# A minibinder against a gammaproteobacterial PIN domain protein

Target, a PIN domain-containing protein from Gammaproteobacteria: MDNKYHKLYVVDTSVTAKLFIDEELGYEVKQIYRQAIRKEFYLLAPELTCYELTNVLTKAAMPLAEVKEHLRFFEELIKNETLTIVPYSLEILNKASEIASIDTKGQGYISSFDATFHALAILMNAVFITADKSHYRKTKDLVGSIVLLENFYSTG

Starting binder, 68 residues: MKYKWLTLLVEQLVYKIRNYGTEEDLEEIYEIVKEEVESNDGYDLESVKELVKEVAKEVGFKSGRKRN

The site was a largely helical surface where the target's nonpolar F20, I37, F73 and L77 lay among charged residues, including R34, R38, E69 and E76. The binder met it mainly through helix 1 and the N-terminal loop. All structures and binding changes described here were predicted by computation, and none was observed experimentally.

## Helix 3 and the middle of helix 1

In the A56S mutant, the predicted interaction with the target was weakened, and the starting sequence remained the working design. Binder A56, in helix 3, had no lasting target contact, and the mutant could not be placed reliably. Serine favors helices less than alanine does, so the cost may have arisen within the binder's fold.

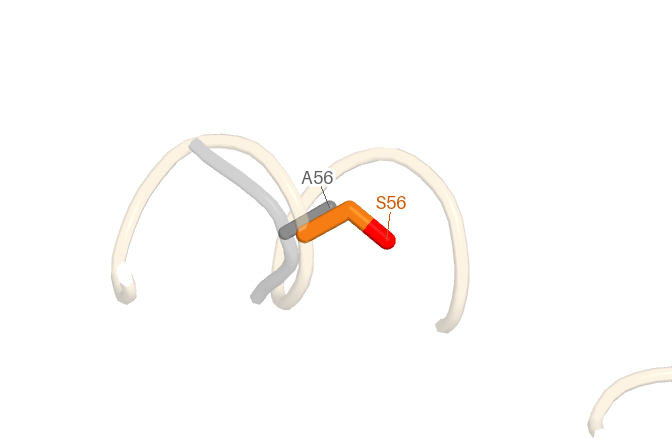
Binder substitution A56S, with the old side chain gray and the new one orange; target residues, blue in the close-ups, are too distant to appear here. Throughout, dashed lines are the polar contacts of just the one model drawn; the description keeps to bonds found in a majority of the models.

Predicted binding after Q12M was better than that of the working design, and the substitution was kept. In helix 1, Q12 had rested against target I37, L77 and N80 and hydrogen-bonded to T82 and the E76 backbone. Methionine gave up those bonds, kept the packing and extended it to F73 and E76. A flexible, nonpolar chain apparently suited this partly hydrophobic patch better than an amide.

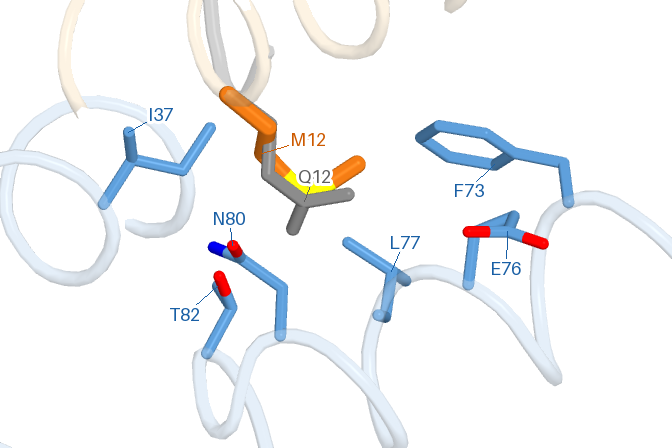
Q12M among target I37, F73, E76, L77, N80 and T82.

Set against the working design, the K49F mutant was predicted to bind more weakly and was dropped. Neither side chain at this helix 3 position engaged the target consistently, so the contacts did not explain the loss.

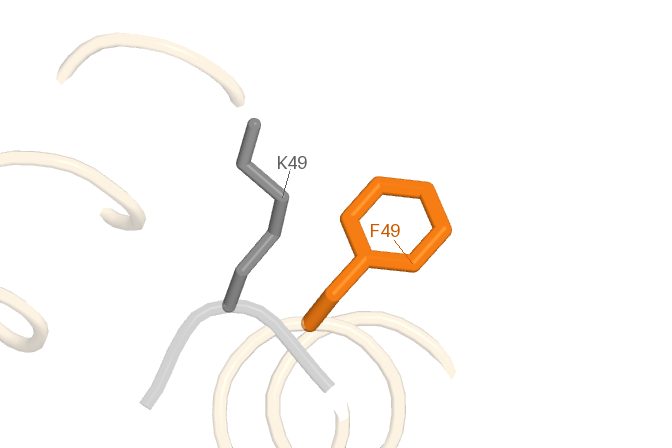
K49F, with no target residue near enough to draw.

In the M12K mutant, modelled recognition of the target was far poorer than in the working design. No trustworthy bound arrangement emerged. Lysine resembles methionine in length and flexibility, but it probably brought a charge too close to target I37, F73 and L77.

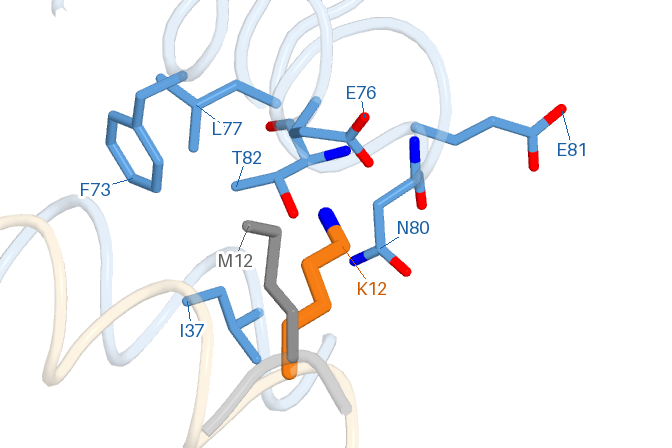
M12K laid onto the earlier pose, near target I37, F73, E76, L77 and N80.

## The edge at target R34 and R38

In the E11D+N40H mutant, the predicted interaction was essentially preserved, and the working design stayed unchanged. The shorter D11 in helix 1 retained the salt bridges to target R34 and R38 and the contact with I37, though it no longer lay against R34. In a binder loop, H40 leaned on and hydrogen-bonded to target E69, which N40 had only grazed. Both changes may have been neutral, or they may have offset each other.

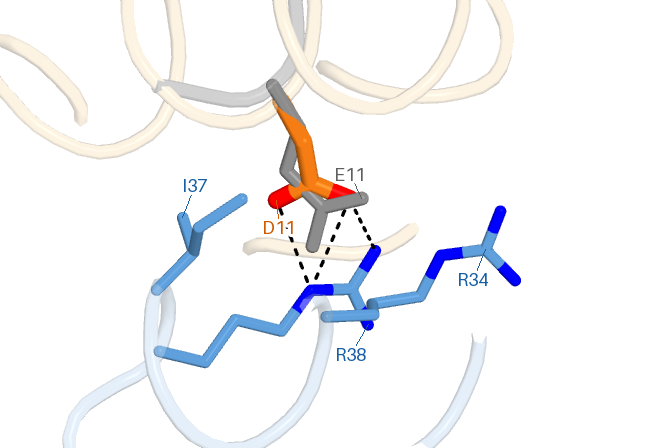
E11D beside target R34, I37 and R38.

Computed binding after V59Q was worse than that of the working design. V59, in helix 3, had brushed target R38, whereas glutamine found no regular partner. Binder K16 gained a hydrogen bond to target N80, but binder E11 lost its salt bridge to R38, perhaps the more costly change.

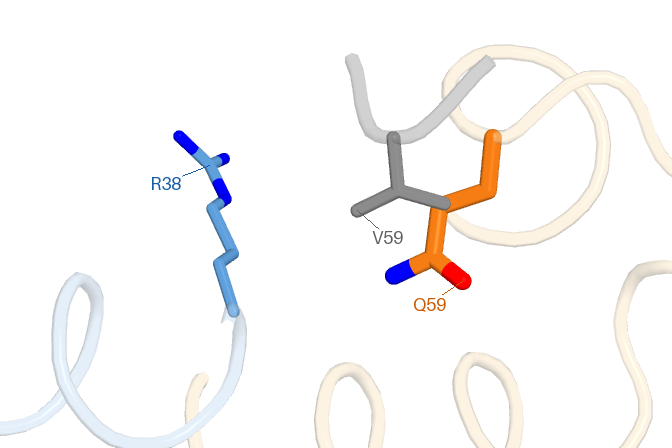
V59Q near target R38.

Compared with the working design, the E58F mutant was expected to bind less tightly. This helix 3 substitution exchanged a salt bridge to target R34 for packing against R38, while binder L8 and M12 both lost touch with target F73. The ring's new contact seemingly could not repay those losses.

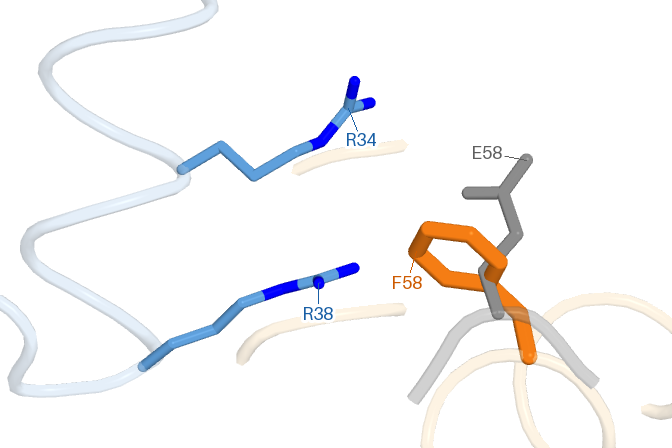
E58F with target R34 and R38.

## The faces of helices 1 and 2

In the M12H mutant, predicted recognition was much poorer than in the working design. Its position on the target was uncertain. A rigid, polar ring was presumably less able than methionine to fit among target I37, F73 and L77.

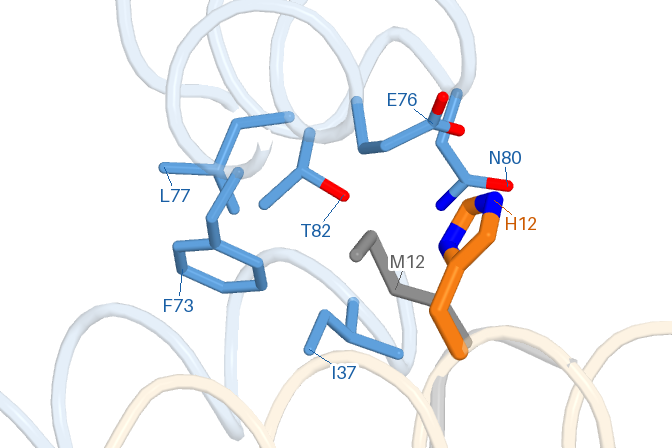
M12H laid onto the earlier pose, among target I37, F73, E76, L77 and N80.

In the I32K mutant, the modelled interaction was strengthened, and this became the working design. I32, in helix 2, had made no persistent target contact, but lysine reached target E76 and formed a salt bridge. The charge pairing likely outweighed the accompanying loss of contact between binder M12 and target F73.

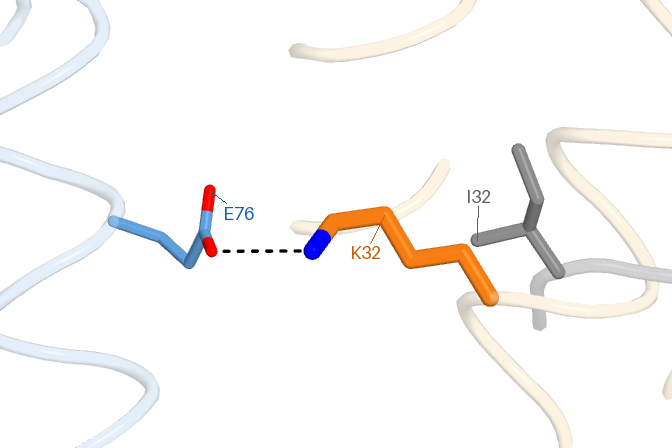
I32K with target E76.

Predicted binding after E11Q was far worse than that of the working design. E11 had lain against target R34 and paired with both R34 and R38, while the mutant had no dependable placement. Glutamine is nearly the same size but neutral, so it probably removed the electrostatic attraction without supplying anything in its place.

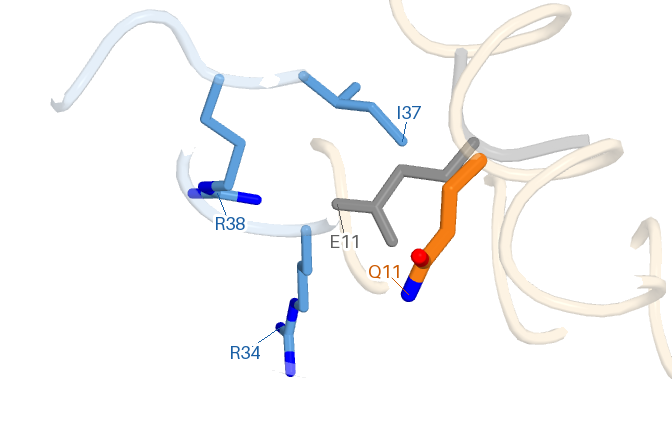
E11Q beside target R34, I37 and R38.

Relative to the working design, the W5F mutant was computed to bind much more weakly. W5, early in helix 1, had nestled against target F20, H70 and F73 and hydrogen-bonded to H70. Phenylalanine, smaller and lacking the indole NH, held only F20 and F73. Binder Y3 also came away from target E69 and H70, suggesting that tryptophan helped seat the adjoining loop.

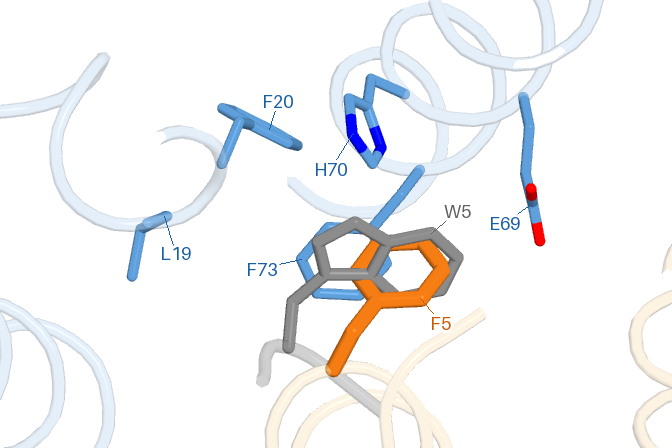
W5F among target L19, F20, E69, H70 and F73.

In the M12A mutant, predicted recognition was poorer than in the working design. Methionine had spanned target I37, E76, L77 and N80, but alanine reached only I37. Nonpolar character without length appeared insufficient.

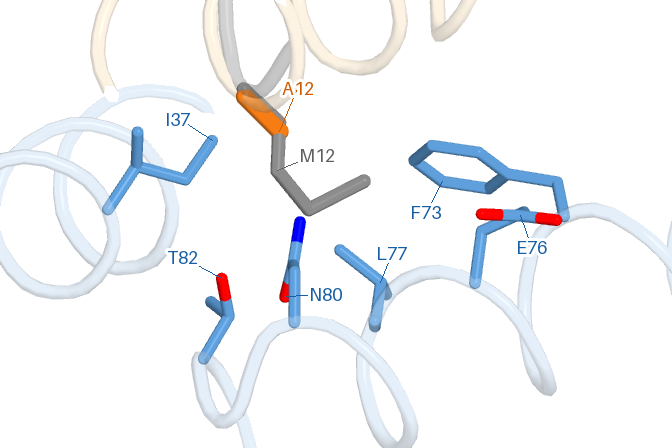
M12A facing target I37, E76, L77 and N80.

In the M12V mutant, the computed interaction was also weakened. Valine touched target I37 and N80 but fell short of E76 and L77, consistent with a need for reach. A new hydrogen bond from binder N40 to target E69 did not make up the difference.

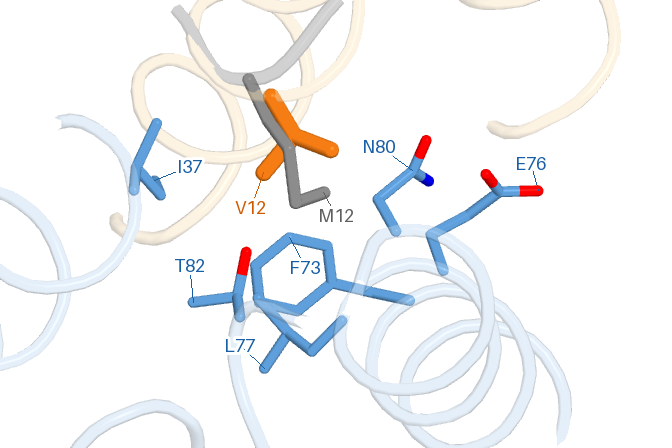
M12V facing target I37, E76, L77 and N80.

## Helix 3 and the later turns of helix 1

Modelled binding after L13V+V59L was far worse than that of the working design. V13, in helix 1, lost leucine's glancing contact with target N80, while L59 settled more fully against R38. Binder M12 and Y15 gained contacts with target F73 and K39, respectively, but the salt bridge from binder K32 to target E76 disappeared. That loss or valine's low helix propensity may have contributed, though neither substitution was tested alone.

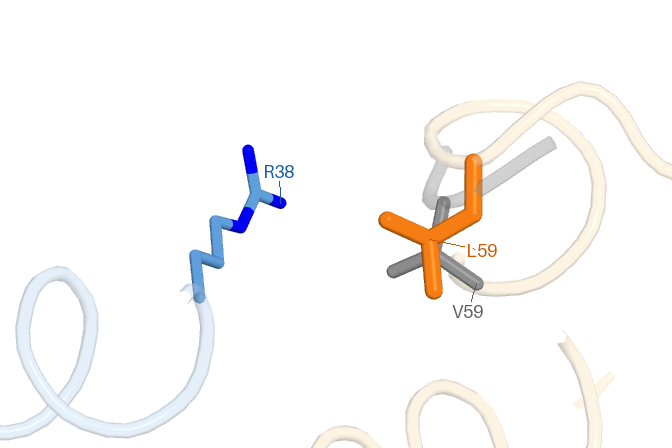
V59L beside target R38.

Next to the working design, the V52I+F61L mutant was predicted to bind more weakly. Neither helix 3 position held a stable target contact before or after. Binder T7 gained a hydrogen bond to target K30 and binder L8 met target Y33, so the interface offered no evident reason for the decline.

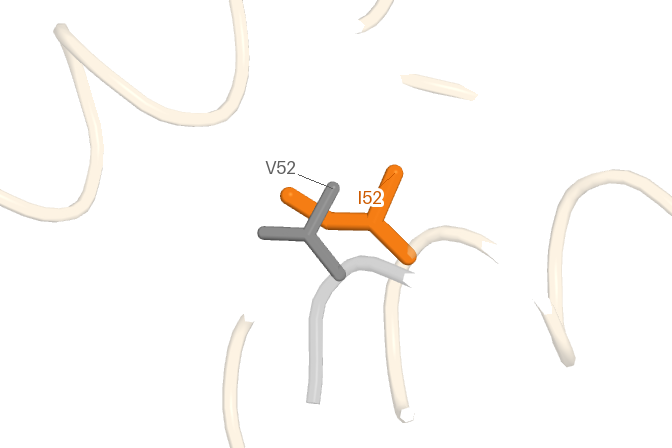
V52I, with no target residue within drawing range.

In the M12Y+Y15W mutant, predicted recognition was far poorer than in the working design, and no convincing complex was obtained. Y15 had lain against target I37 and R38 and hydrogen-bonded to the R38 backbone, one helical turn from M12. The bulkier rings may have crowded the surface around I37, but their separate effects were unknown.

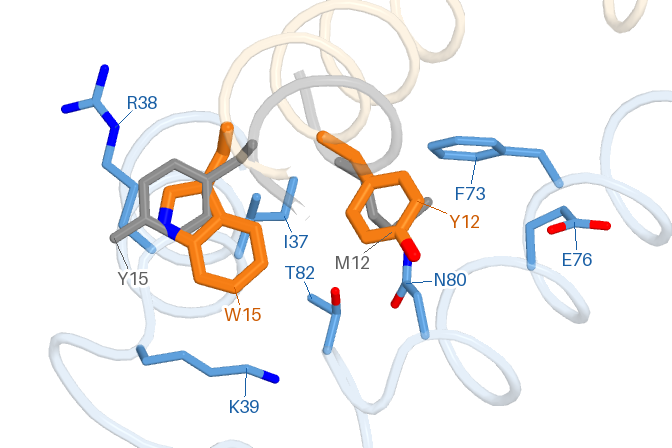
M12Y+Y15W laid out near target I37, R38, K39, F73, E76 and N80.

## The N-terminal loop and position 11

In the K4R+E11W mutant, the predicted interaction was greatly strengthened, and both substitutions entered the working design. In the loop, R4 kept lysine's salt bridge to target D22 and traded hydrogen bonds to the K18 and I21 backbones for packing against L19 and D22. W11 surrendered the salt bridges to target R34 and R38, but spread across R34, I37 and R38 and hydrogen-bonded to the R34 backbone. Arginine's aliphatic stem and flat guanidinium group can both accommodate an aromatic ring, which plausibly made tryptophan a good match.

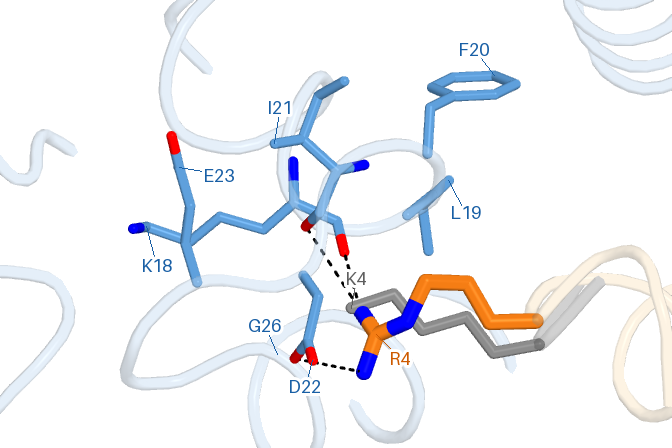
K4R beside target K18, L19, I21 and D22.

Predicted binding after the reversion W11E was worse than that of the working design, so tryptophan stayed. Glutamate recovered both arginine salt bridges but lost the packing against target I37 and R38 and the bond to the R34 backbone. Contacts along the binder's N-terminal loop shifted too. With R4 held constant, this comparison showed a contribution from W11, although it did not establish what R4 added.

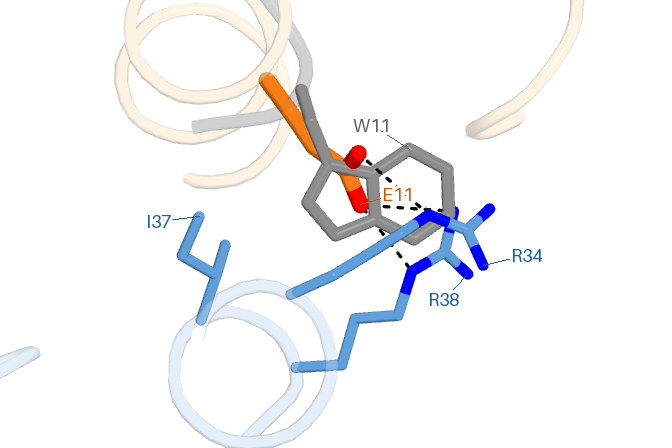
W11E with target R34, I37 and R38.

## The interface as a whole

The best design carried K4R+E11W+Q12M+I32K and was predicted to bind far better than the starting binder, with a confidently modelled interface.

Final sequence: MKYRWLTLLVWMLVYKIRNYGTEEDLEEIYEKVKEEVESNDGYDLESVKELVKEVAKEVGFKSGRKRN

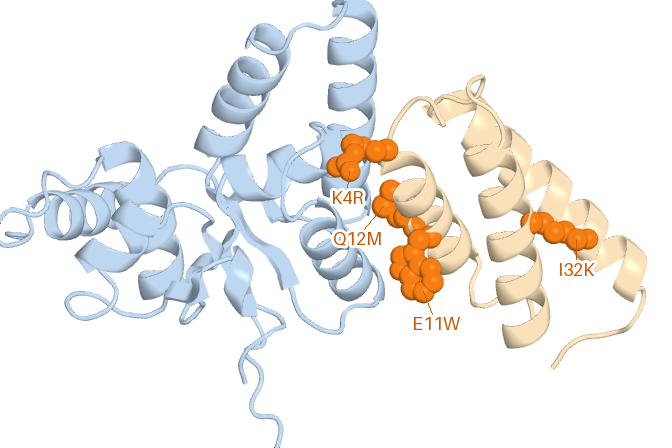
The final complex, with the target pale blue, the binder pale orange and the side chains that differ from the start shown as orange spheres.

The predictions favored an interface carried by binder helix 1. Position 5 preferred tryptophan, which could both cover target F20 and F73 and hydrogen-bond to H70. Position 11 did best with tryptophan across target R34, I37 and R38, with an acid as the fallback. Position 12 favored methionine's long, flexible, uncharged chain between target I37 and N80. Binder L8, L9 and Y15 completed this face, though none was varied alone.

At the margins, the modelled complexes paired a basic residue at binder position 4 with target D22, and lysine with target E76. K32 supplied the latter bridge when introduced, but binder K49 did so in the final complex, so the exact partner was less certain.

The predictions argued against phenylalanine at position 5, glutamine at 11, and short, positively charged or ring-bearing side chains at 12. They also counselled leaving helix 3 alone, since every mutant that altered it fared worse, even where the changed residue did not touch the target.